# Design review: an antibody Fv against ribosomal protein uS17c

The target is small ribosomal subunit protein uS17c from Mucorales.

Target sequence: MRQNFLGMVVSNAMQKTVKVKVTKTVLHPKVLKHIKTYKNYLVHDENQLCQLGDVVRIETCRPLSKHKHFTVSEIVRSANKGFSSQAPAAAAPSTSSTATSS

Starting Fv, numbered sequentially along each chain: VH: EVQLQQSGAELVKAGASVKLSCPASGLSSYGYSTHWVKQRPEQGLEWIGRINHNHGLTKFDPKFQGKATITADTSSNTAYLQLSSLTSEDTAVYYCARFVTSSLQYWGQGTTLTVSS VL: DIQMTQSSSSFSVSLGDRVTITCKATEDIDQFLAWYQQKPGSAPRLLISGASDLATGVPSRFSGSGSGKDYTLSITSLQTEDVATYYCQQSYGSSYTFGGGTKLEIK

Structure prediction before any mutation:
């Protein structure tokens, strides 16, 4: 069965591969409330167009490697202004306070 | 500039098949799929399906399963829609469009298909 | 699969009116919704993506809003060139279904 999911790109550091976090809403069997669960997929990005924070549709494909069974089908939402990009923590020194009150 | 130059109008007999083309120009590698949309005379838009350009995977609205086949040729940047076992219900304008960040941004001009008895 | 309903198939409107067109999904589509305008004899044109993001070149009298299952397209100060049919489309589900369309007609 072919499957497709929406997910957010959380890593694009690998060559032609992105890590996509898929959020699923499921009914919790004991609480009887809908909850969110997450799963990460290694997803093929042939054109290397995906960026961190993009929302993409991924689809099952023939295995491209041992762990890569999905490919990027569409960029459904771009990260340009609609998503937070995470800067490396070391690149944000203004958030640390070294101020000693006088 | 992006252009989707759809093939010309078709007049085809009931029971036959037809293959419509959607060559694209001016489109970079942005956007991974071409979508096909049907519009019967004086009716609304119906989503037929899409094809991913890189690996050829397709998805169809259940209504068009068995009726429509979508293929693509990446070397010519062309997508195709084939319709089989044509009936009068298939008489419509067929649009191709490229999905670019959240929406169908680029549309072809449409191909009119007329199915005669 | 997700169905999109536009409750009014047509509106009779006057120039200068504020017009509101609604679109309802059968399930939460998380603002993955676009609006298109189509004039007779032409392909549809994108107006709004992401429920509220105005496409390039679209006049500011158009706006979109909504969340969950319920979405609206608004046109303030209707112009003659706005006489057209308007469609919503969701891209949340696996089938990217359209609403049935809402046609604006001048009284």
């Amino acid at each position: 069965m072919r499957q497709n999911f929406l997910g957010m790109v959380v890593s694009n550091a690998m060559q032609k591969t992105v890590k996509v976090k898929v959020t699923k809403t499921v009914l919790h069997p004991k609480v009887l409330k809908h909850i969110k669960t997450y799963k990460n997929y290694l997803v093929h990005d042939e054109n290397q167009l995906c960026q961190l924070g993009d929302v993409v549709r991924i689809e099952t494909c023939r295995p491209l490697s041992k762990h890569k069974h999905f490919t990027v089908s569409e960029i459904v939402r771009s990260a340009n202004k609609g998503f937070s990009s995470q800067a490396p923590a070391a690149a944000a020194p203004s958030t640390s306070s070294t101020a000693t009150s006088s | 500039e992006v252009q989707l130059q759809q093939s010309g109008a078709e007049l085809v007999k009931a029971g036959a098949s037809v293959k419509l083309s959607c060559p694209a120009s001016g489109l970079s590698s942005y956007g991974y799929s071409t979508h096909w949309v049907k519009q019967r005379p004086e009716q609304g838009l119906e989503w037929i399906g899409r094809i991913n350009h890189n690996h050829g995977l397709t998805k169809f609205d259940p209504k068009f399963q068995g009726k429509a086949t979508i293929t693509a040729d990446t070397s010519s940047n062309t997508a195709y829609l084939q319709l089989s076992s044509l009936t009068s219900e298939d008489t419509a304008v067929y649009y191709c469009a490229r999905f670019v960040t959240s929406s169908l941004q680029y549309w072809g001009q449409g191909t009119t298909l007329t199915v005669s008895s | 699969d997700i169905q999109m309903t536009q409750s009014s198939s047509s509106f009779s409107v006057s120039l200068g009116d504020r017009v509101t067109i609604t679109c309802k999904a059968t399930e939460d589509i998380d603002q993955f919704l676009a609006w298109y305008q189509q004039k007779p004899g032409s392909a549809p044109r994108l107006l709004i993506s992401g429920a509220s993001d105005l496409a390039t070149g679209v006049p500011s009298r158009f706006s979109g809003s909504g969340s969950g299952k319920d979405y609206t397209l608004s046109i303030t100060s209707l112009q003659t060139e706005d006489v057209a049919t308007y469609y919503c489309q969701q891209s949340y589900g696996s089938s990217y279904t359209f609403g049935g369309g809402t046609k604006l007609e001048i009284k």

Every structure and outcome described here is computed, and none comes from measurement.

## Design 1: heavy S29P

Heavy S29P, in CDR-H1, scores about level with the parent sequence and is not kept. Heavy Ser29 only grazes target Leu49, and proline makes no lasting contact, so there seems to be little at stake here.

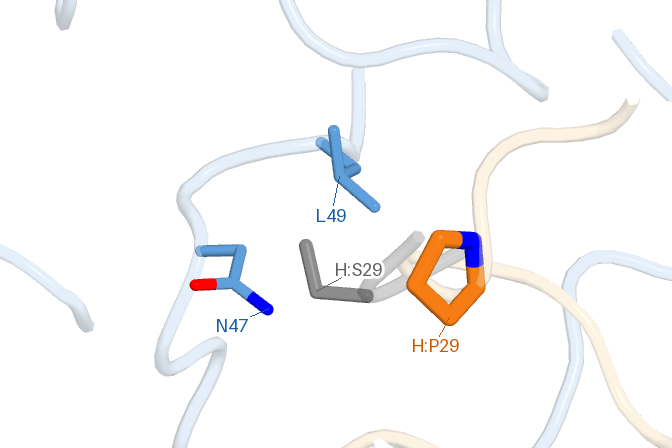
Heavy S29P near target Asn47 and Leu49, with the old side chain gray, the new one orange and target residues blue. These views use one predicted model apiece and draw its polar contacts as dashes; the discussion ignores those that don't recur across predictions.

## Design 2: light Y92K

Light Y92K, in CDR-L3, leaves predicted binding essentially unchanged, and the parent sequence stands. Lysine keeps the backbone hydrogen bond to target Arg57 but gives up the tyrosine's contact with target Leu6. Heavy Asn52 also loses its hydrogen bond to the backbone of target Ser73. Both lost contacts appear dispensable.

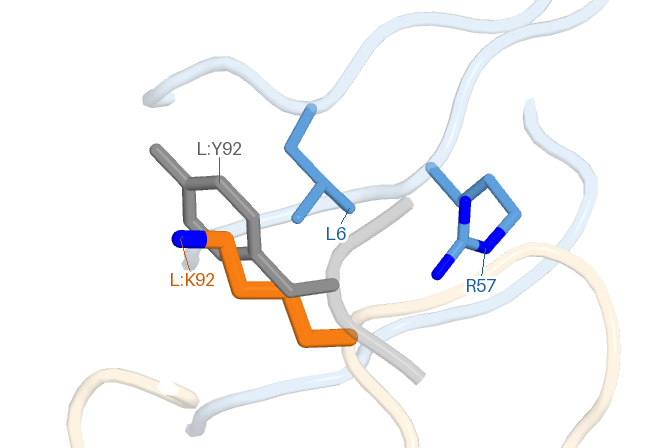
Light Y92K beside target Leu6 and Arg57.

## Design 3: heavy S33G + light Y92N

Heavy S33G + light Y92N is disfavored by the calculation and dropped. In CDR-H1, heavy Ser33 rests against target Glu74 and hydrogen-bonds to it, while glycine does neither. Light Asn92 loses target Leu6 but keeps the backbone bond to Arg57, and heavy Arg50 gains a hydrogen bond to target Ser73. Since losing Leu6 is tolerated in design 2, glycine is the likelier cause, though neither edit is tested alone.

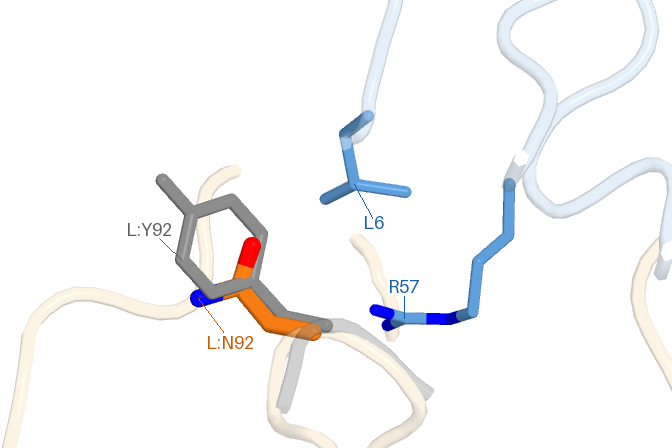
Light Y92N with target Leu6 and Arg57, the old binder overlaid on the new pose.

## Design 4: heavy S102I

Heavy S102I, in CDR-H3, is predicted to impair binding and is set aside. The serine hydrogen-bonds to the backbone of target Val76 through both its own backbone and its hydroxyl. Isoleucine lacks that hydroxyl, a plausible cause, but the variant cannot be placed reliably on the target.

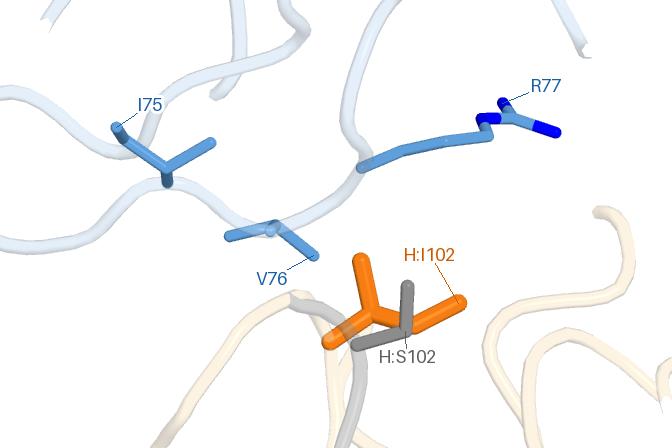
Heavy S102I overlaid on the parent pose, with target Ile75, Val76 and Arg77.

## Design 5: heavy S33Y

With heavy S33Y, the design scores far below the parent sequence, which is retained. No dependable pose emerges. The tyrosine ring is probably too bulky for the place where serine's hydroxyl meets the carboxylate of target Glu74.

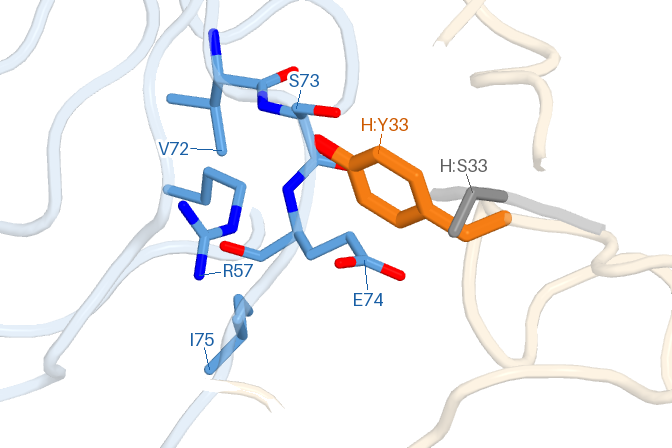
Heavy S33Y overlaid on the parent pose, with target Arg57 and Val72 through Ile75.

## Design 6: light D30E + light Y92F

Light D30E + light Y92F makes no clear difference in silico, and neither edit is carried forward. In CDR-L1, light Asp30 only brushes target Arg77, whereas Glu30 hydrogen-bonds to it through the binder backbone. Light Phe92 preserves the contacts with target Leu6 and Arg57, suggesting that the tyrosine hydroxyl is unnecessary.

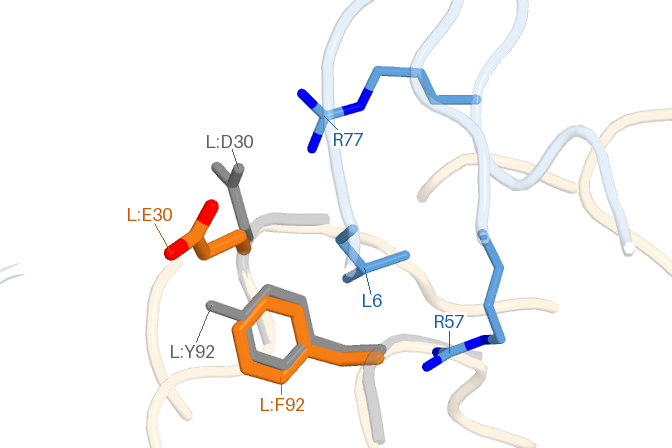
Light D30E + light Y92F with target Leu6, Arg57 and Arg77, the old binder overlaid on the new pose.

## Design 7: light Y96W

The modelled interaction gets much weaker with light Y96W, so tyrosine stays. From CDR-L3, light Tyr96 lies against target Arg57 and Glu74 and hydrogen-bonds to both. Tryptophan is larger and has no hydroxyl, so it probably cannot reproduce this bridge, although its own contacts are uncertain.

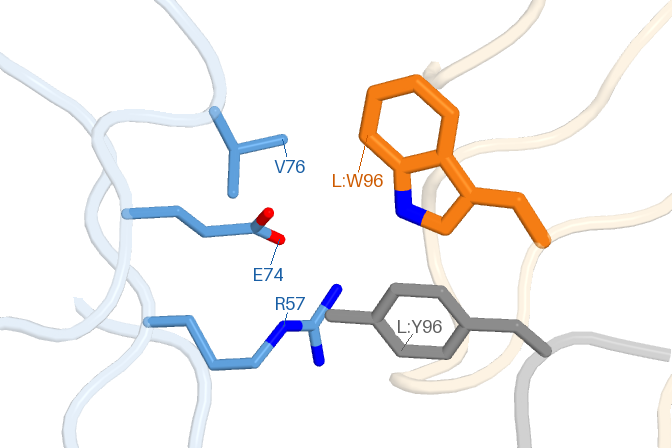
Light Y96W beside target Arg57, Glu74 and Val76.

## Design 8: heavy S33H + light Y96F

Heavy S33H + light Y96F is strongly disfavored by the calculation and discarded. Each edit removes a hydroxyl that bonds to target Glu74, and histidine also adds bulk. Disruption of this polar network is a reasonable inference, but there is no trustworthy pose, and the edits' effects cannot be separated.

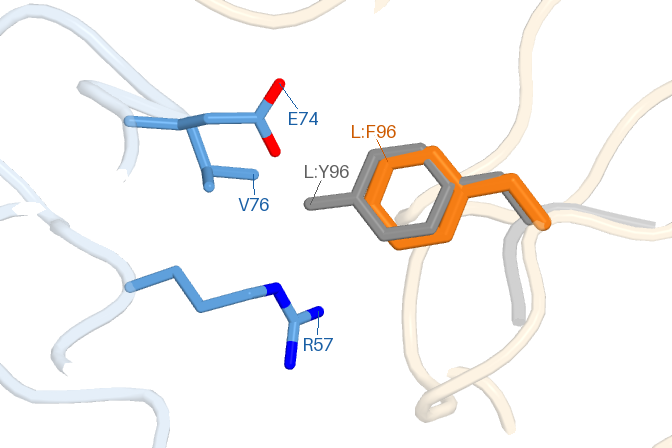
Light Y96F overlaid on the parent pose, with target Arg57, Glu74 and Val76.

## Design 9: heavy F99V

Heavy F99V, in CDR-H3, underperforms in silico and is not adopted. The ring of heavy Phe99 sits against target Glu74 and may shield its hydrogen bonds from water. Valine is probably too short to do the same, though the variant's pose is unresolved.

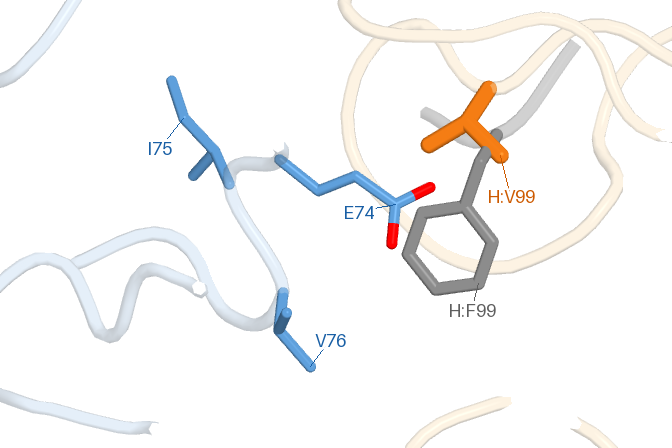
Heavy F99V overlaid on the parent pose, with target Glu74, Ile75 and Val76.

## Design 10: heavy S102R

Heavy S102R scores below the parent sequence and is dropped. Arginine lies along target Val76 and Arg77, but the serine's hydrogen bonds to the Val76 backbone disappear. New hydrogen bonds from heavy Arg50 to target Ser73 and heavy His55 to target Thr71 apparently do not compensate. This target strand seems to suit a small polar partner.

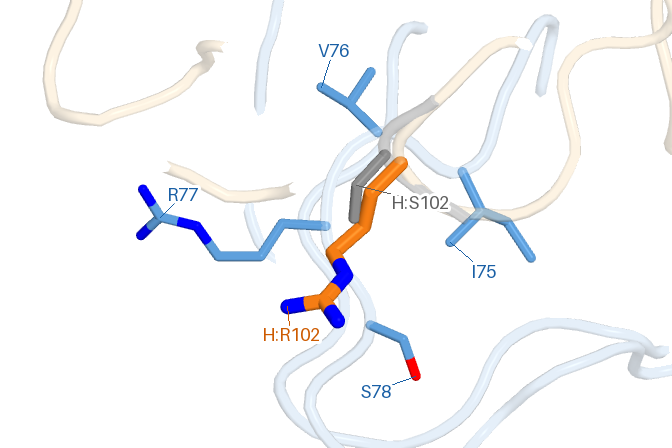
Heavy S102R with target Ile75 through Ser78, the old binder overlaid on the new pose.

## Design 11: heavy S33T + light F32L

Heavy S33T + light F32L is predicted to improve binding and becomes the parent sequence. Threonine adds a methyl group while keeping serine's hydrogen bond and close contact with target Glu74. In CDR-L1, light Phe32 touches target Leu6, Val55, Val76 and Arg77, whereas leucine retains only Val76 and Arg77.

The binder also repositions, and heavy Asn52 loses its bond to the target Ser73 backbone. These contacts do not explain the gain, and neither edit can be credited alone.

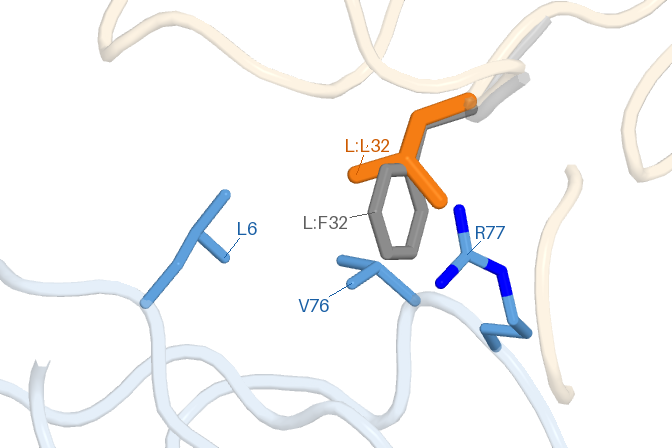
Light F32L with target Leu6, Val76 and Arg77, the old binder overlaid on the new pose.

## Design 12: heavy S102W + heavy Y106L

Heavy S102W + heavy Y106L weakens the modelled interaction, so the parent sequence stands. In that parent, heavy Ser102 pairs backbone to backbone with target Ile75 and still hydrogen-bonds to the Val76 backbone. In a shifted pose, tryptophan keeps the Ile75 bond and reaches target Arg77, Ser78 and Lys81, but loses the Val76 bond.

Heavy position 106, also in CDR-H3, makes no consistent target contact with either side chain. The missing serine hydroxyl fits designs 4 and 10, although an indirect effect of heavy Y106L remains possible.

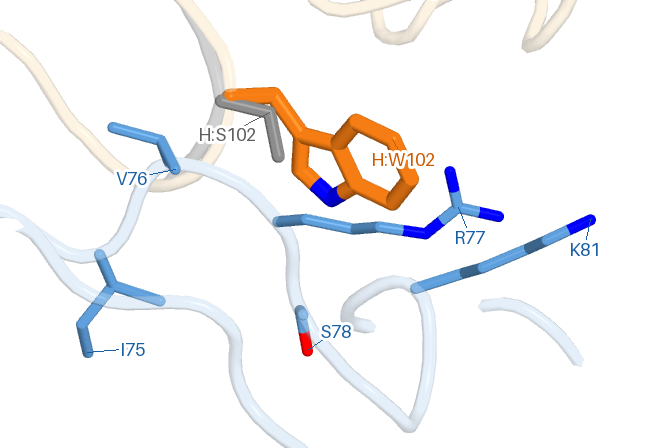
Heavy S102W beside target Ile75 through Ser78 and Lys81.

## Design 13: heavy T33I + light L32Q

Heavy T33I + light L32Q underperforms by a wide margin in silico and is discarded. Isoleucine cannot make threonine's hydrogen bond to target Glu74, and glutamine puts a polar amide where leucine meets target Val76 and Arg77. Either could contribute, and the pose is too uncertain to show which.

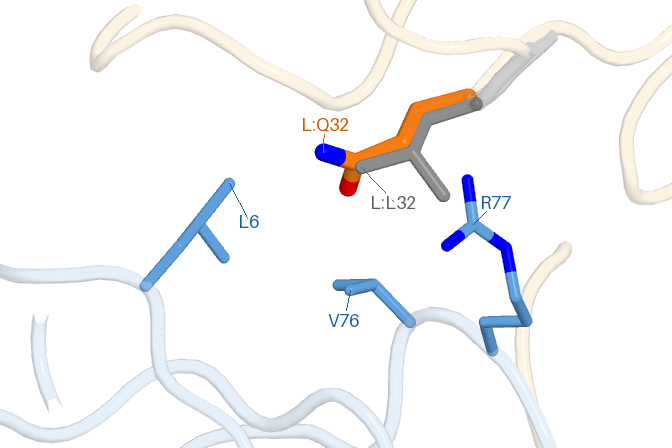
Light L32Q overlaid on the parent pose, with target Leu6, Val76 and Arg77.

## Design 14: heavy H55F

The calculation favors heavy H55F, in CDR-H2, and the edit joins the parent sequence. Histidine touches and hydrogen-bonds to target Thr71. Phenylalanine gives up that bond but nestles against target His44, Cys61, Arg62 and Leu64 as well as Thr71. Covering this partly hydrophobic patch with a nonpolar ring probably outweighs the lost bond and a lost contact between light Asp53 and target Lys81.

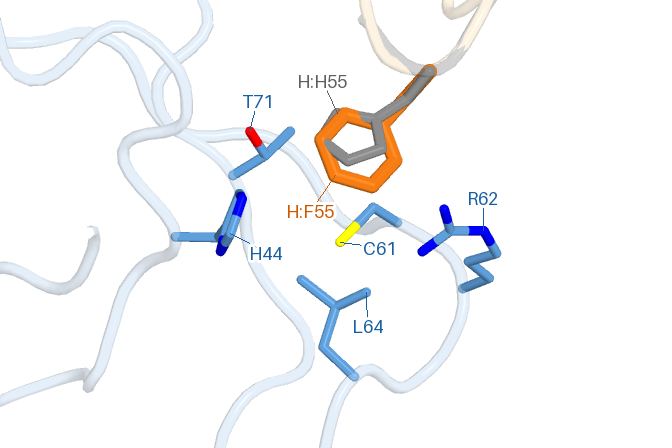
Heavy H55F among target His44, Cys61, Arg62, Leu64 and Thr71.

## Design 15: heavy F99P

Heavy F99P is predicted to impair binding and is not kept. Proline scarcely reaches target Glu74, echoing the loss of the ring in design 9. Heavy Thr101 also loses target Ser78, and heavy Ser102 its bond to the target Val76 backbone, suggesting that proline disturbs CDR-H3. Light Asp53 regains target Lys81 without rescuing the design.

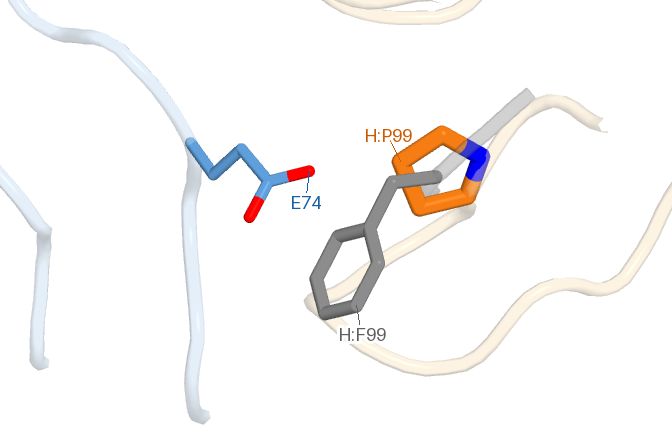
Heavy F99P with target Glu74, the old binder overlaid on the new pose.

## The final design and what the target wants

Design 14 is the best overall, carrying heavy S33T + heavy H55F + light F32L. It scores far above the starting Fv, and its interface is predicted with moderate confidence.

Final sequence: VH: EVQLQQSGAELVKAGASVKLSCPASGLSSYGYTTHWVKQRPEQGLEWIGRINHNFGLTKFDPKFQGKATITADTSSNTAYLQLSSLTSEDTAVYYCARFVTSSLQYWGQGTTLTVSS VL: DIQMTQSSSSFSVSLGDRVTITCKATEDIDQLLAWYQQKPGSAPRLLISGASDLATGVPSRFSGSGSGKDYTLSITSLQTEDVATYYCQQSYGSSYTFGGGTKLEIK

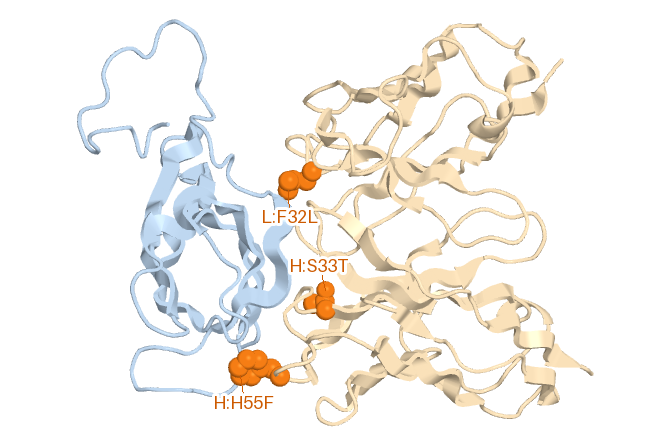
The final complex, with the target pale blue, the binder pale orange and side chains that differ from the start as orange spheres.

The predictions favor a close-fitting polar network around target Glu74. It receives hydrogen bonds from heavy Thr33, heavy His35 and light Tyr96, a salt bridge from heavy Arg50, and aromatic cover from heavy Phe99. They also favor a small hydroxyl side chain at heavy 102 for the target Val76 backbone, and a nonpolar ring at heavy 55 for the patch around target Leu64. Leucine at light 32 is supported only together with heavy Thr33.

Heavy Tyr32 spans target Asp45, Leu49 and Val72 but is untested by any edit. Light residues 91 to 93 hold target Arg57 through their backbone, which may explain why light 92 tolerates lysine or phenylalanine.

The predictions argue against shrinking heavy Phe99, replacing light Tyr96 with another aromatic, or trading the hydroxyl of heavy Ser102 for bulk. At heavy 33, every design with a large side chain or no hydroxyl is disfavored.